# Reading a Nanobody Interface, Mutation by Mutation

The target is a bacterial DUF2442 domain-containing protein.

Target sequence: MTSLAPDTDIRVLAVSVDESRLSVDLMDGRSISVPLAWYPRLANATPEERAHWEVAGGGYGIHWPDIDEDLSTEGLLRGARAPQPHTPAEQPA

Starting nanobody, numbered sequentially rather than by an antibody scheme: EVQLVESGGGVVQPGGSLRLSCAASGFTYRILSMSWYRQAAGIERELIASINLNGGTTYVDSVKGRFTISRDNSENTMYLQMNSLRAEDTGLYYCAATILLDPRYGRARQYWGQGTLVTVSS

The two are predicted to dock like this:
């Protein structure tokens, strides 16, 4: 998991959310764009709720206070996503 | 449950040095970053330094060259070496850590220590 700094900087620079995509620009110049449907709280939110994001965790997280969503840039880079909205969640073991 | 415990605060004269420590425990997955925040009287808490998994560091301009953040992954402990301290550095210093809650979802949450007081007085 470990790589030598300082050739990457995965802190959030900017976030945008439209009707289909969540897009995140990182401080090191990379951009990540994922389907909004991966995150049901964002997918079901209003444009105003989606736009109201805050940098969290010194840039390693993104917090949407109106919908209590917290995503990490580490998770975004790995392709992490929420479970299906209508599938019953199993207890983690 | 997650705990962050700061230590190393105290009273020093201007130009002096202090080393703060923050030990993290009680988490299941991993710490994505650790940070120091500072709160002076009557002012909101401000981020002053952070360190990520890869050892990459960031600093606000007011502490660059004077403060050094470092991390010992074997003990999950973060340090802030504070040199050339000034009266404006006086305040409560809080450790914070961004901890992965759910690796499949990618949710992470910031946790806080209770703070350690640094007083720089002439």

All structures and binding outcomes here are computed predictions, not measurements.

## 1. R104D

In the binder's CDR3 loop, Arg104 makes a backbone-to-backbone hydrogen bond with target Arg81. After R104D, does the nanobody bind more or less avidly?

Prediction: More avidly, it seems. Asp104 keeps the same bond, so the gain probably comes from placing a negative charge, instead of a positive one, near the target's arginine. This variant becomes the working design.

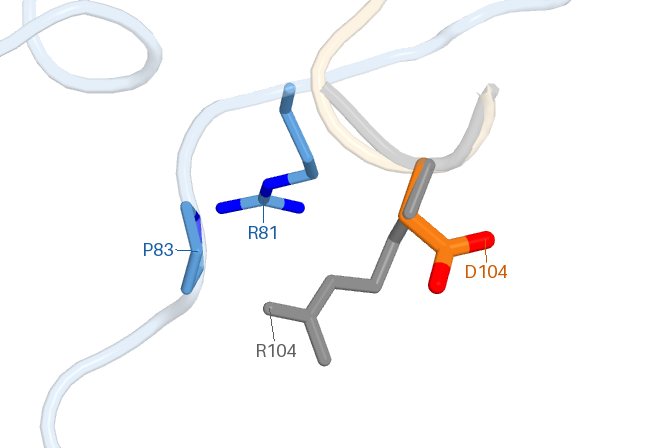
R104D beside target Arg81 and Pro83, with the old side chain gray, the new one orange and target residues blue. Dashes in these pictures mark polar contacts in a single prediction; the text counts only contacts that most of the models share.

## 2. R107Y

The binder's Arg107, in CDR3, forms salt bridges with target Glu69 and Asp70, rests against Asp70 and hydrogen-bonds to the Asp68 backbone. It also lies near the like-charged target Arg41. Does R107Y strengthen binding?

Prediction: No, modelled binding gets far weaker, and no reliable pose emerges. A neutral, rigid ring is probably a poor substitute for a flexible cation along this acidic strand. Arg107 stays.

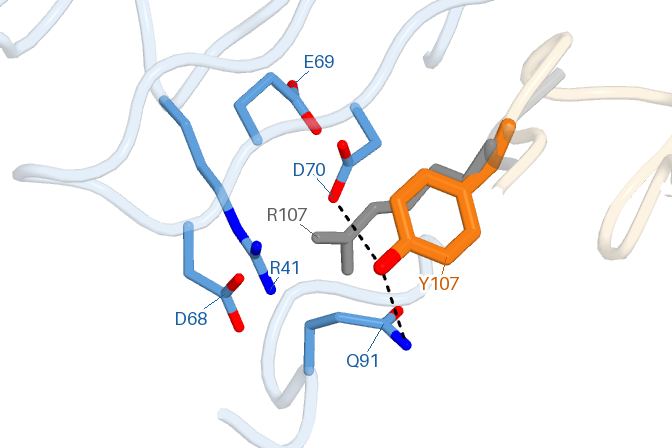
R107Y with target Arg41, Asp68, Glu69 and Asp70.

## 3. D104G

The binder's Asp104 meets target Arg81 through its backbone alone. Does D104G make a better, worse or equivalent binder?

Prediction: A worse binder. Gly104 retains the backbone bond, so the contacts do not explain the drop. Losing the negative charge or loosening the loop could account for it, and the aspartate is kept.

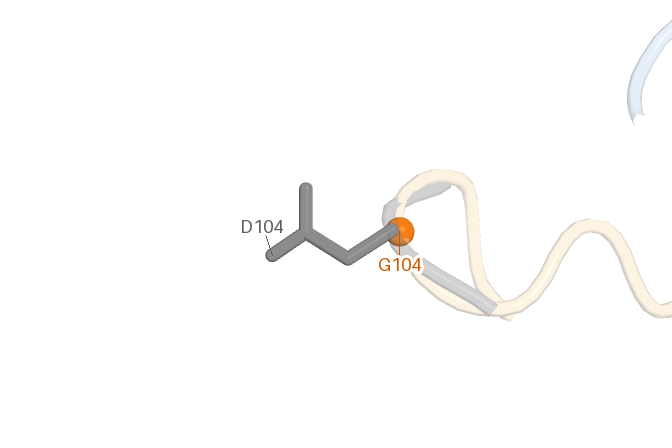
D104G, with no target residue near enough to be drawn.

## 4. R109N

In the working design, CDR3 residue Arg109 pairs its charge with target Asp68 and Asp70 and leans on the latter. How does R109N look for binding?

Prediction: Very poor; computed binding deteriorates sharply, and the nanobody cannot be placed with confidence. Short, uncharged asparagine presumably cannot replace those salt bridges. The mutation is dropped.

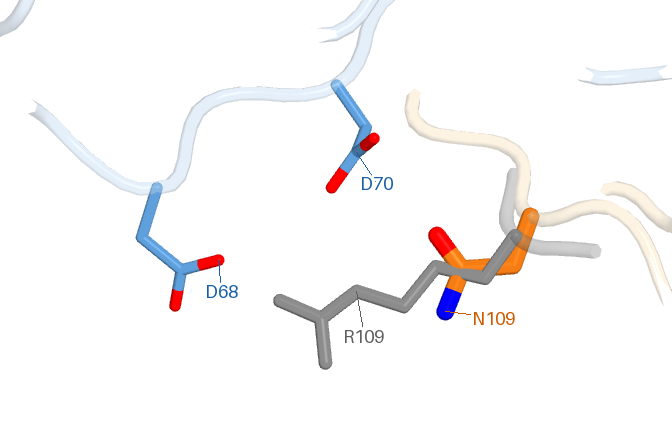
R109N with target Asp68 and Asp70.

## 5. Y105Q

Tyr105 of CDR3 nestles among target Tyr39, Glu69, Leu71, Ala82 and Pro83, and hydrogen-bonds to Glu69. After Y105Q, is binding more or less avid?

Prediction: Far less avid, it seems, with no dependable pose. Glutamine can form hydrogen bonds, but it lacks the broad aromatic face that this largely nonpolar pocket appears to need. The working design is unchanged.

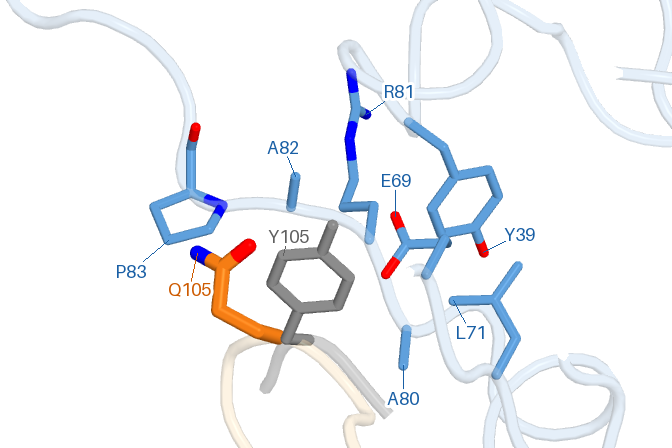
Y105Q laid onto the earlier design's pose, among target Tyr39, Glu69, Leu71, Ala82 and Pro83.

## 6. N52V + Q110H

The binder's Asn52, in CDR2, lies against target Tyr60 and hydrogen-bonds to it, while Gln110 in CDR3 touches target Gly57. Does N52V + Q110H strengthen binding?

Prediction: No, binding is expected to be much weaker. Val52 contacts target Gly58 and Tyr60 without the hydrogen bond, and His110 has no lasting contact. Either loss could matter, and the pair does not separate them. Neither mutation is kept.

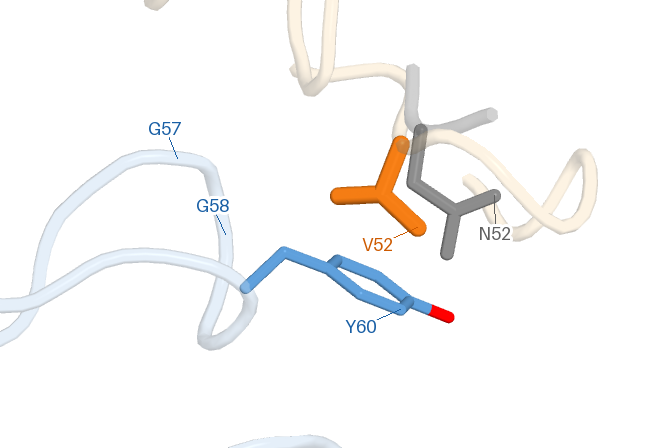
N52V near target Gly57, Gly58 and Tyr60, with the old binder laid onto the new pose.

## 7. T58E + R107G

Thr58 in the binder's CDR2 only grazes target Arg11, whereas binder Arg107 engages the target strand from Asp68 to Asp70. Is T58E + R107G better, worse or equivalent?

Prediction: A far worse binder, with no trustworthy placement. Stripping away the arginine is a plausible cause, given R107Y, but the new glutamate may contribute too. Both mutations are set aside.

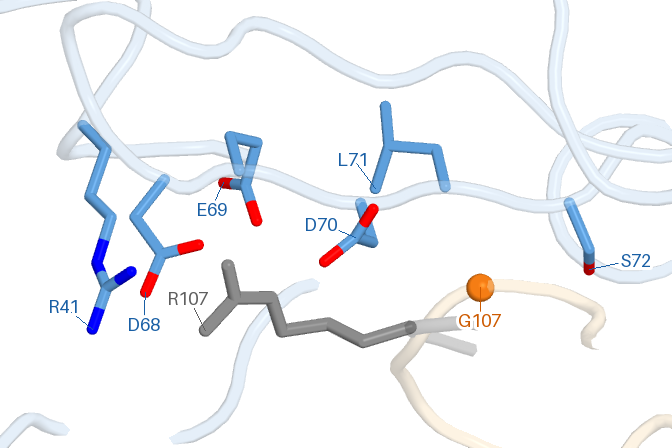
R107G with target Arg41 and the stretch from Asp68 to Ser72.

## 8. R107H

Binder Arg107 still holds its salt bridges to target Glu69 and Asp70 and its bond to the Asp68 backbone. How does R107H look for binding?

Prediction: Poor; modelled binding deteriorates. His107 offers just a hydrogen bond to target Glu69. That may explain why it fares less badly than tyrosine, but a shorter, mostly neutral side chain seems unable to match arginine, which remains in place.

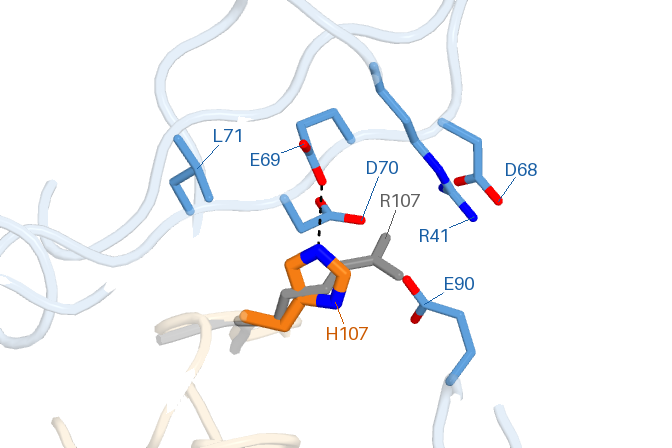
R107H with target Arg41, Asp68, Glu69, Asp70 and Leu71.

## 9. S50R

Ser50 in CDR2 has no consistent contact with the target. After S50R, does the nanobody bind more or less avidly?

Prediction: Less avidly, it seems. Arg50 reaches target Arg11 and Tyr60 and hydrogen-bonds to the Gly58 backbone, while binder Ala108 settles against target Ser72. Repulsion from the target's Arg11 may outweigh these additions, a reminder that extra contacts need not help. Ser50 stays.

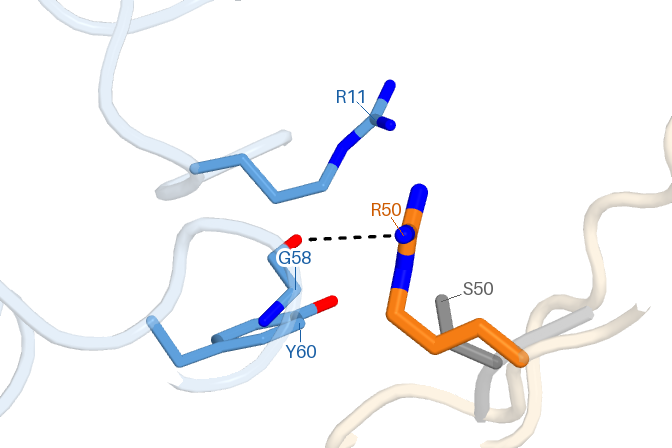
S50R with target Arg11, Gly58 and Tyr60.

## 10. G106L

Gly106 of CDR3 uses its backbone to hydrogen-bond with both the backbone and side chain of target Ser72. Does G106L strengthen binding?

Prediction: No, computed binding gets far weaker, and the pose is uncertain. The loop approaches the target strand closely here, so a leucine probably crowds the site or disfavors a backbone shape that glycine allows. Gly106 is retained.

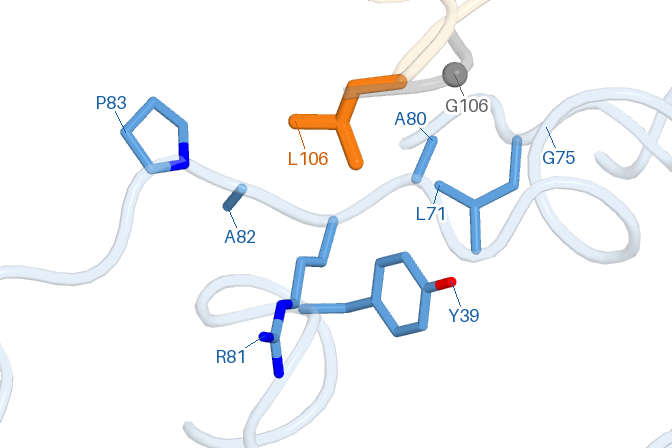
G106L among target Tyr39, Leu71, Gly75 and Ala80 through Pro83.

## 11. A108G + Q110I

In CDR3, Ala108 brushes target Asp70 and Ser72, and Gln110 rests on target Gly57. Does A108G + Q110I give a better, worse or equivalent binder?

Prediction: A much worse binder, without a convincing pose. Glycine might slacken the loop, and branched isoleucine might fit badly beside the target's Gly57. The light original contacts do not settle which matters, and neither mutation goes forward.

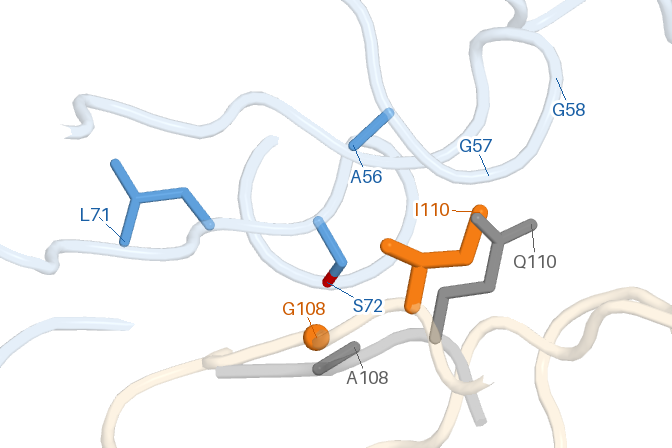
A108G + Q110I with target Ala56, Gly57, Gly58, Leu71 and Ser72.

## 12. Y105F + G106T

Binder Tyr105 fills the pocket by target Tyr39 and Pro83 and bonds to Glu69, while its neighbor Gly106 holds target Ser72. How does Y105F + G106T look for binding?

Prediction: Very poor; expected binding deteriorates greatly and the pose shifts. Phe105 now lies against target Glu74 and Arg78, its backbone bonding to Ser72 and Gly75. Thr106 keeps a backbone bond to target Ser72, touches Ala80 and Arg81, and bonds to the Arg81 backbone.

Elsewhere, binder Gln110 gains a bond to the target's Gly57 backbone. Binder Arg30 loses its salt bridge to target Glu74 and its proximity to Arg78, and binder Pro103 loses its bond to that arginine. Threonine may push the ring out of its pocket, though the missing tyrosine hydroxyl could also matter. The pair is discarded.

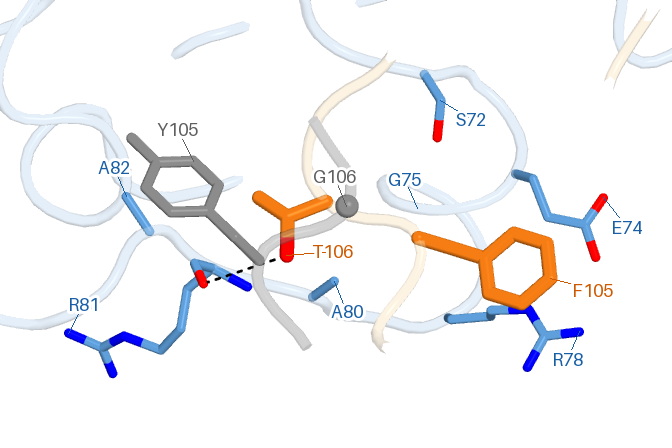
Y105F + G106T near target Ser72, Glu74, Gly75, Arg78, Ala80 and Arg81, with the old binder laid onto the new pose.

## 13. R109G

The binder's Arg109 forms salt bridges with target Asp68 and Asp70. After R109G, is binding more or less avid?

Prediction: Less avid, it seems. Gly109 makes no persistent contact, although binder Tyr105 picks up one with target Arg81. Lost charge pairing fits both this result and R109N, but the contacts do not explain why glycine costs less than asparagine. Arg109 stays.

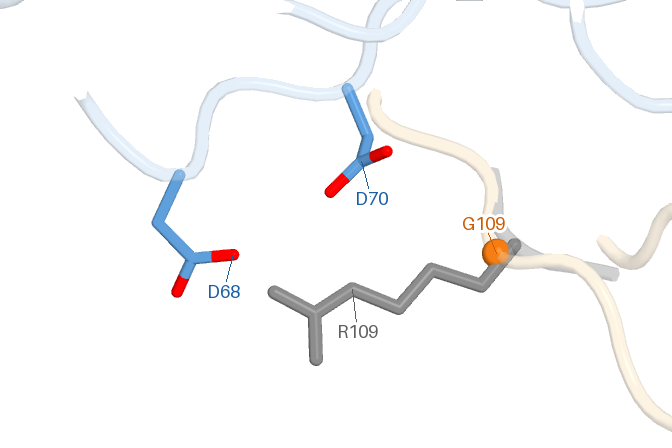
R109G with target Asp68 and Asp70.

## 14. S33N + T58I

Ser33 in the binder's CDR1 sits against target Tyr60, and binder Thr58 skims target Arg11. Does S33N + T58I strengthen binding?

Prediction: No, modelled binding stays about the same. Asn33 adds a hydrogen bond to target Tyr60, and Ile58 makes fuller contact with target Arg11. These gains may merely repay the cost of displacing water, or the mutations may offset each other. Neither is adopted.

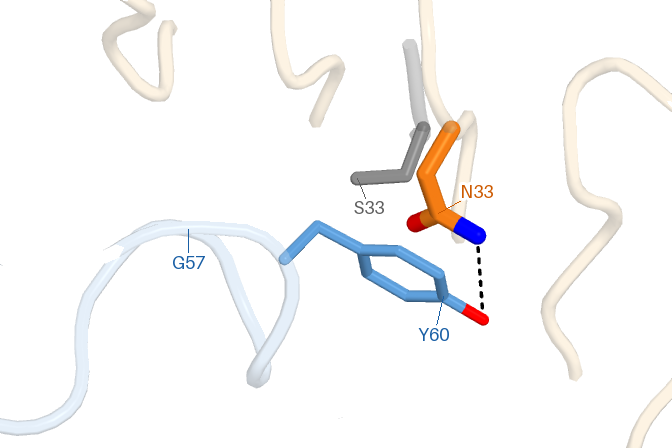
S33N with target Gly57 and Tyr60.

## 15. P103E

The backbone of CDR3 residue Pro103 hydrogen-bonds to Arg78, on a target helix. Is P103E better, worse or equivalent?

Prediction: A better binder. Glu103 preserves that bond, lies along target Arg78 and forms a salt bridge with it, the likely source of the gain. Meanwhile, binder Arg107 loses its salt bridges to target Glu69 and Asp70 and its bond to Asp68, so those links appear dispensable in this setting. P103E joins R104D in the working design.

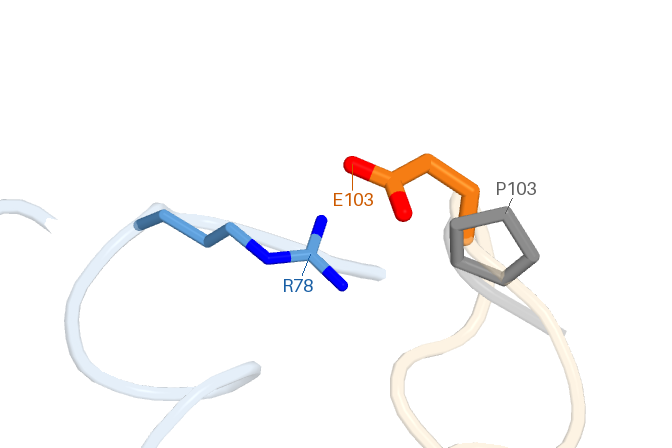
P103E with target Arg78.

## 16. L100I

Leu100 in CDR3 makes only glancing contact with target Ser72, Glu74 and Arg78. How does L100I look for binding?

Prediction: Poor; computed binding deteriorates. Ile100 grazes the same residues, so the contacts offer no explanation. Branching closer to the backbone may disturb the loop's shape. Leu100 is kept.

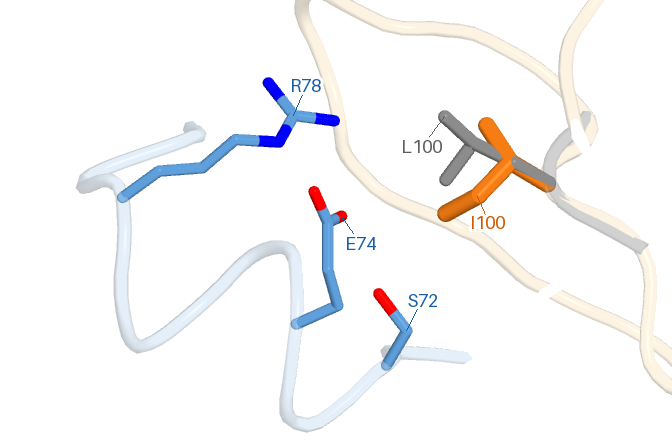
L100I with target Ser72, Glu74 and Arg78.

## 17. S33L + Y105W

Binder Ser33 touches target Tyr60, and binder Tyr105 sits among target Tyr39, Glu69, Leu71, Ala82 and Pro83. After S33L + Y105W, does the nanobody bind more or less avidly?

Prediction: More avidly, it seems. Leu33 covers target Gly58 as well as Tyr60. Trp105 stays in the pocket and still hydrogen-bonds to target Glu69, trading contact with Leu71 for Arg41. Both larger side chains may bury more surface, but neither can be credited alone. Both enter the working design.

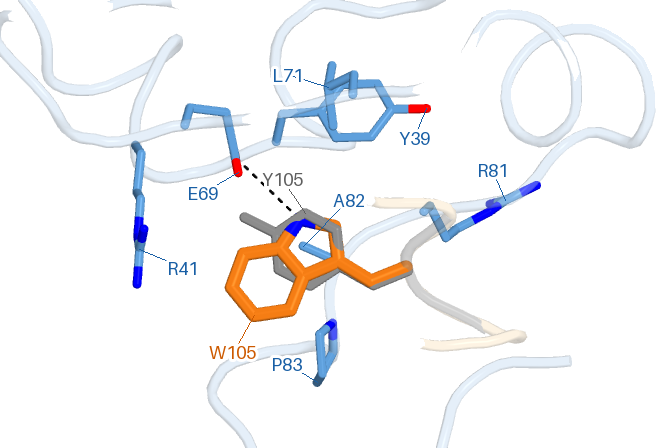
Y105W among target Tyr39, Arg41, Glu69, Leu71, Ala82 and Pro83.

## 18. T98S + G106H

In CDR3, Thr98 rests on target Gly57 and hydrogen-bonds to its backbone, while Gly106 bonds to target Ser72. Does T98S + G106H strengthen binding?

Prediction: No, binding is expected to be far weaker, and no reliable pose is found. Bulk at binder position 106 is the likelier cause, in line with G106L, though losing threonine's methyl group may add to it. Neither mutation is carried forward.

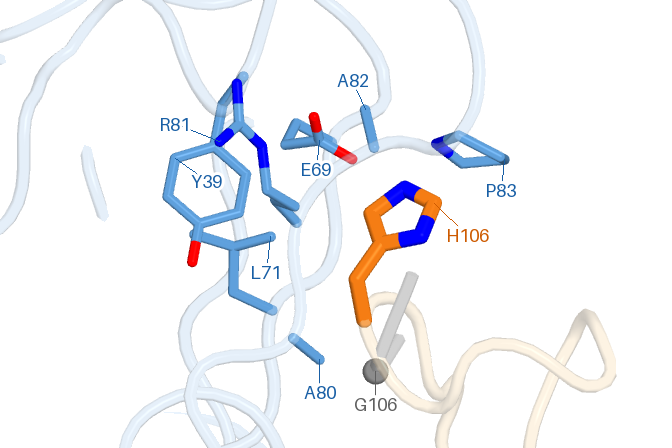
G106H among target Tyr39, Glu69, Leu71 and Ala80 through Pro83.

## What this target wants from a binder

The best design overall carries S33L + P103E + R104D + Y105W. It is predicted to bind far better than the starting nanobody, and its interface is modelled with confidence.

Final sequence: EVQLVESGGGVVQPGGSLRLSCAASGFTYRILLMSWYRQAAGIERELIASINLNGGTTYVDSVKGRFTISRDNSENTMYLQMNSLRAEDTGLYYCAATILLDEDWGRARQYWGQGTLVTVSS

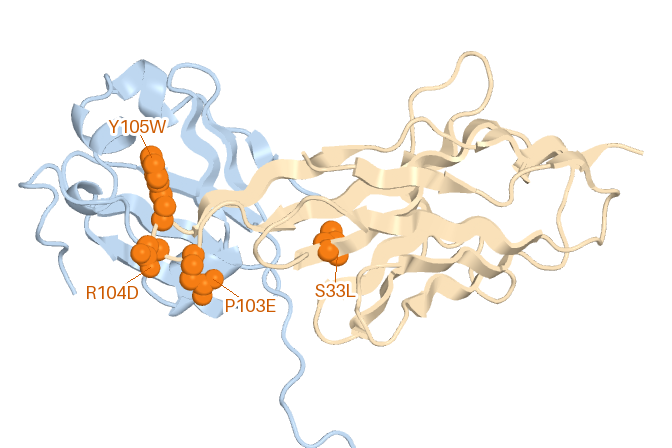
The whole final complex, with the target pale blue, the binder pale orange and side chains that differ from the start as orange spheres.

The predictions favor an interface carried mainly by CDR3. Binder position 105 suits a large aromatic that fills the pocket by target Tyr39, Ala82 and Pro83 while donating a hydrogen bond to Glu69. Beside it, glycine at 106 lets the backbone meet target Ser72. The preferred charges mirror the target's: acidic residues at binder positions 103 and 104 near target Arg78 and Arg81, and arginines at binder positions 107 and 109 along the target's acidic Asp68 to Asp70 strand.

Around this core, the favored design sets binder Leu33 and the hydrogen-bonding Asn52 against target Tyr60, binder Thr98 and Gln110 against target Gly57, and binder Arg30 and Leu32 against target Glu74, though none of these is tested alone.

On the binder, the predictions argue against adding a side chain at 106, losing the ring at 105, replacing Arg107 or Arg109, and placing arginine at 50 or 104, near the target's own arginines. They also favor leaving Leu100 alone, since even a conservative change at this lightly touching position lowers predicted binding.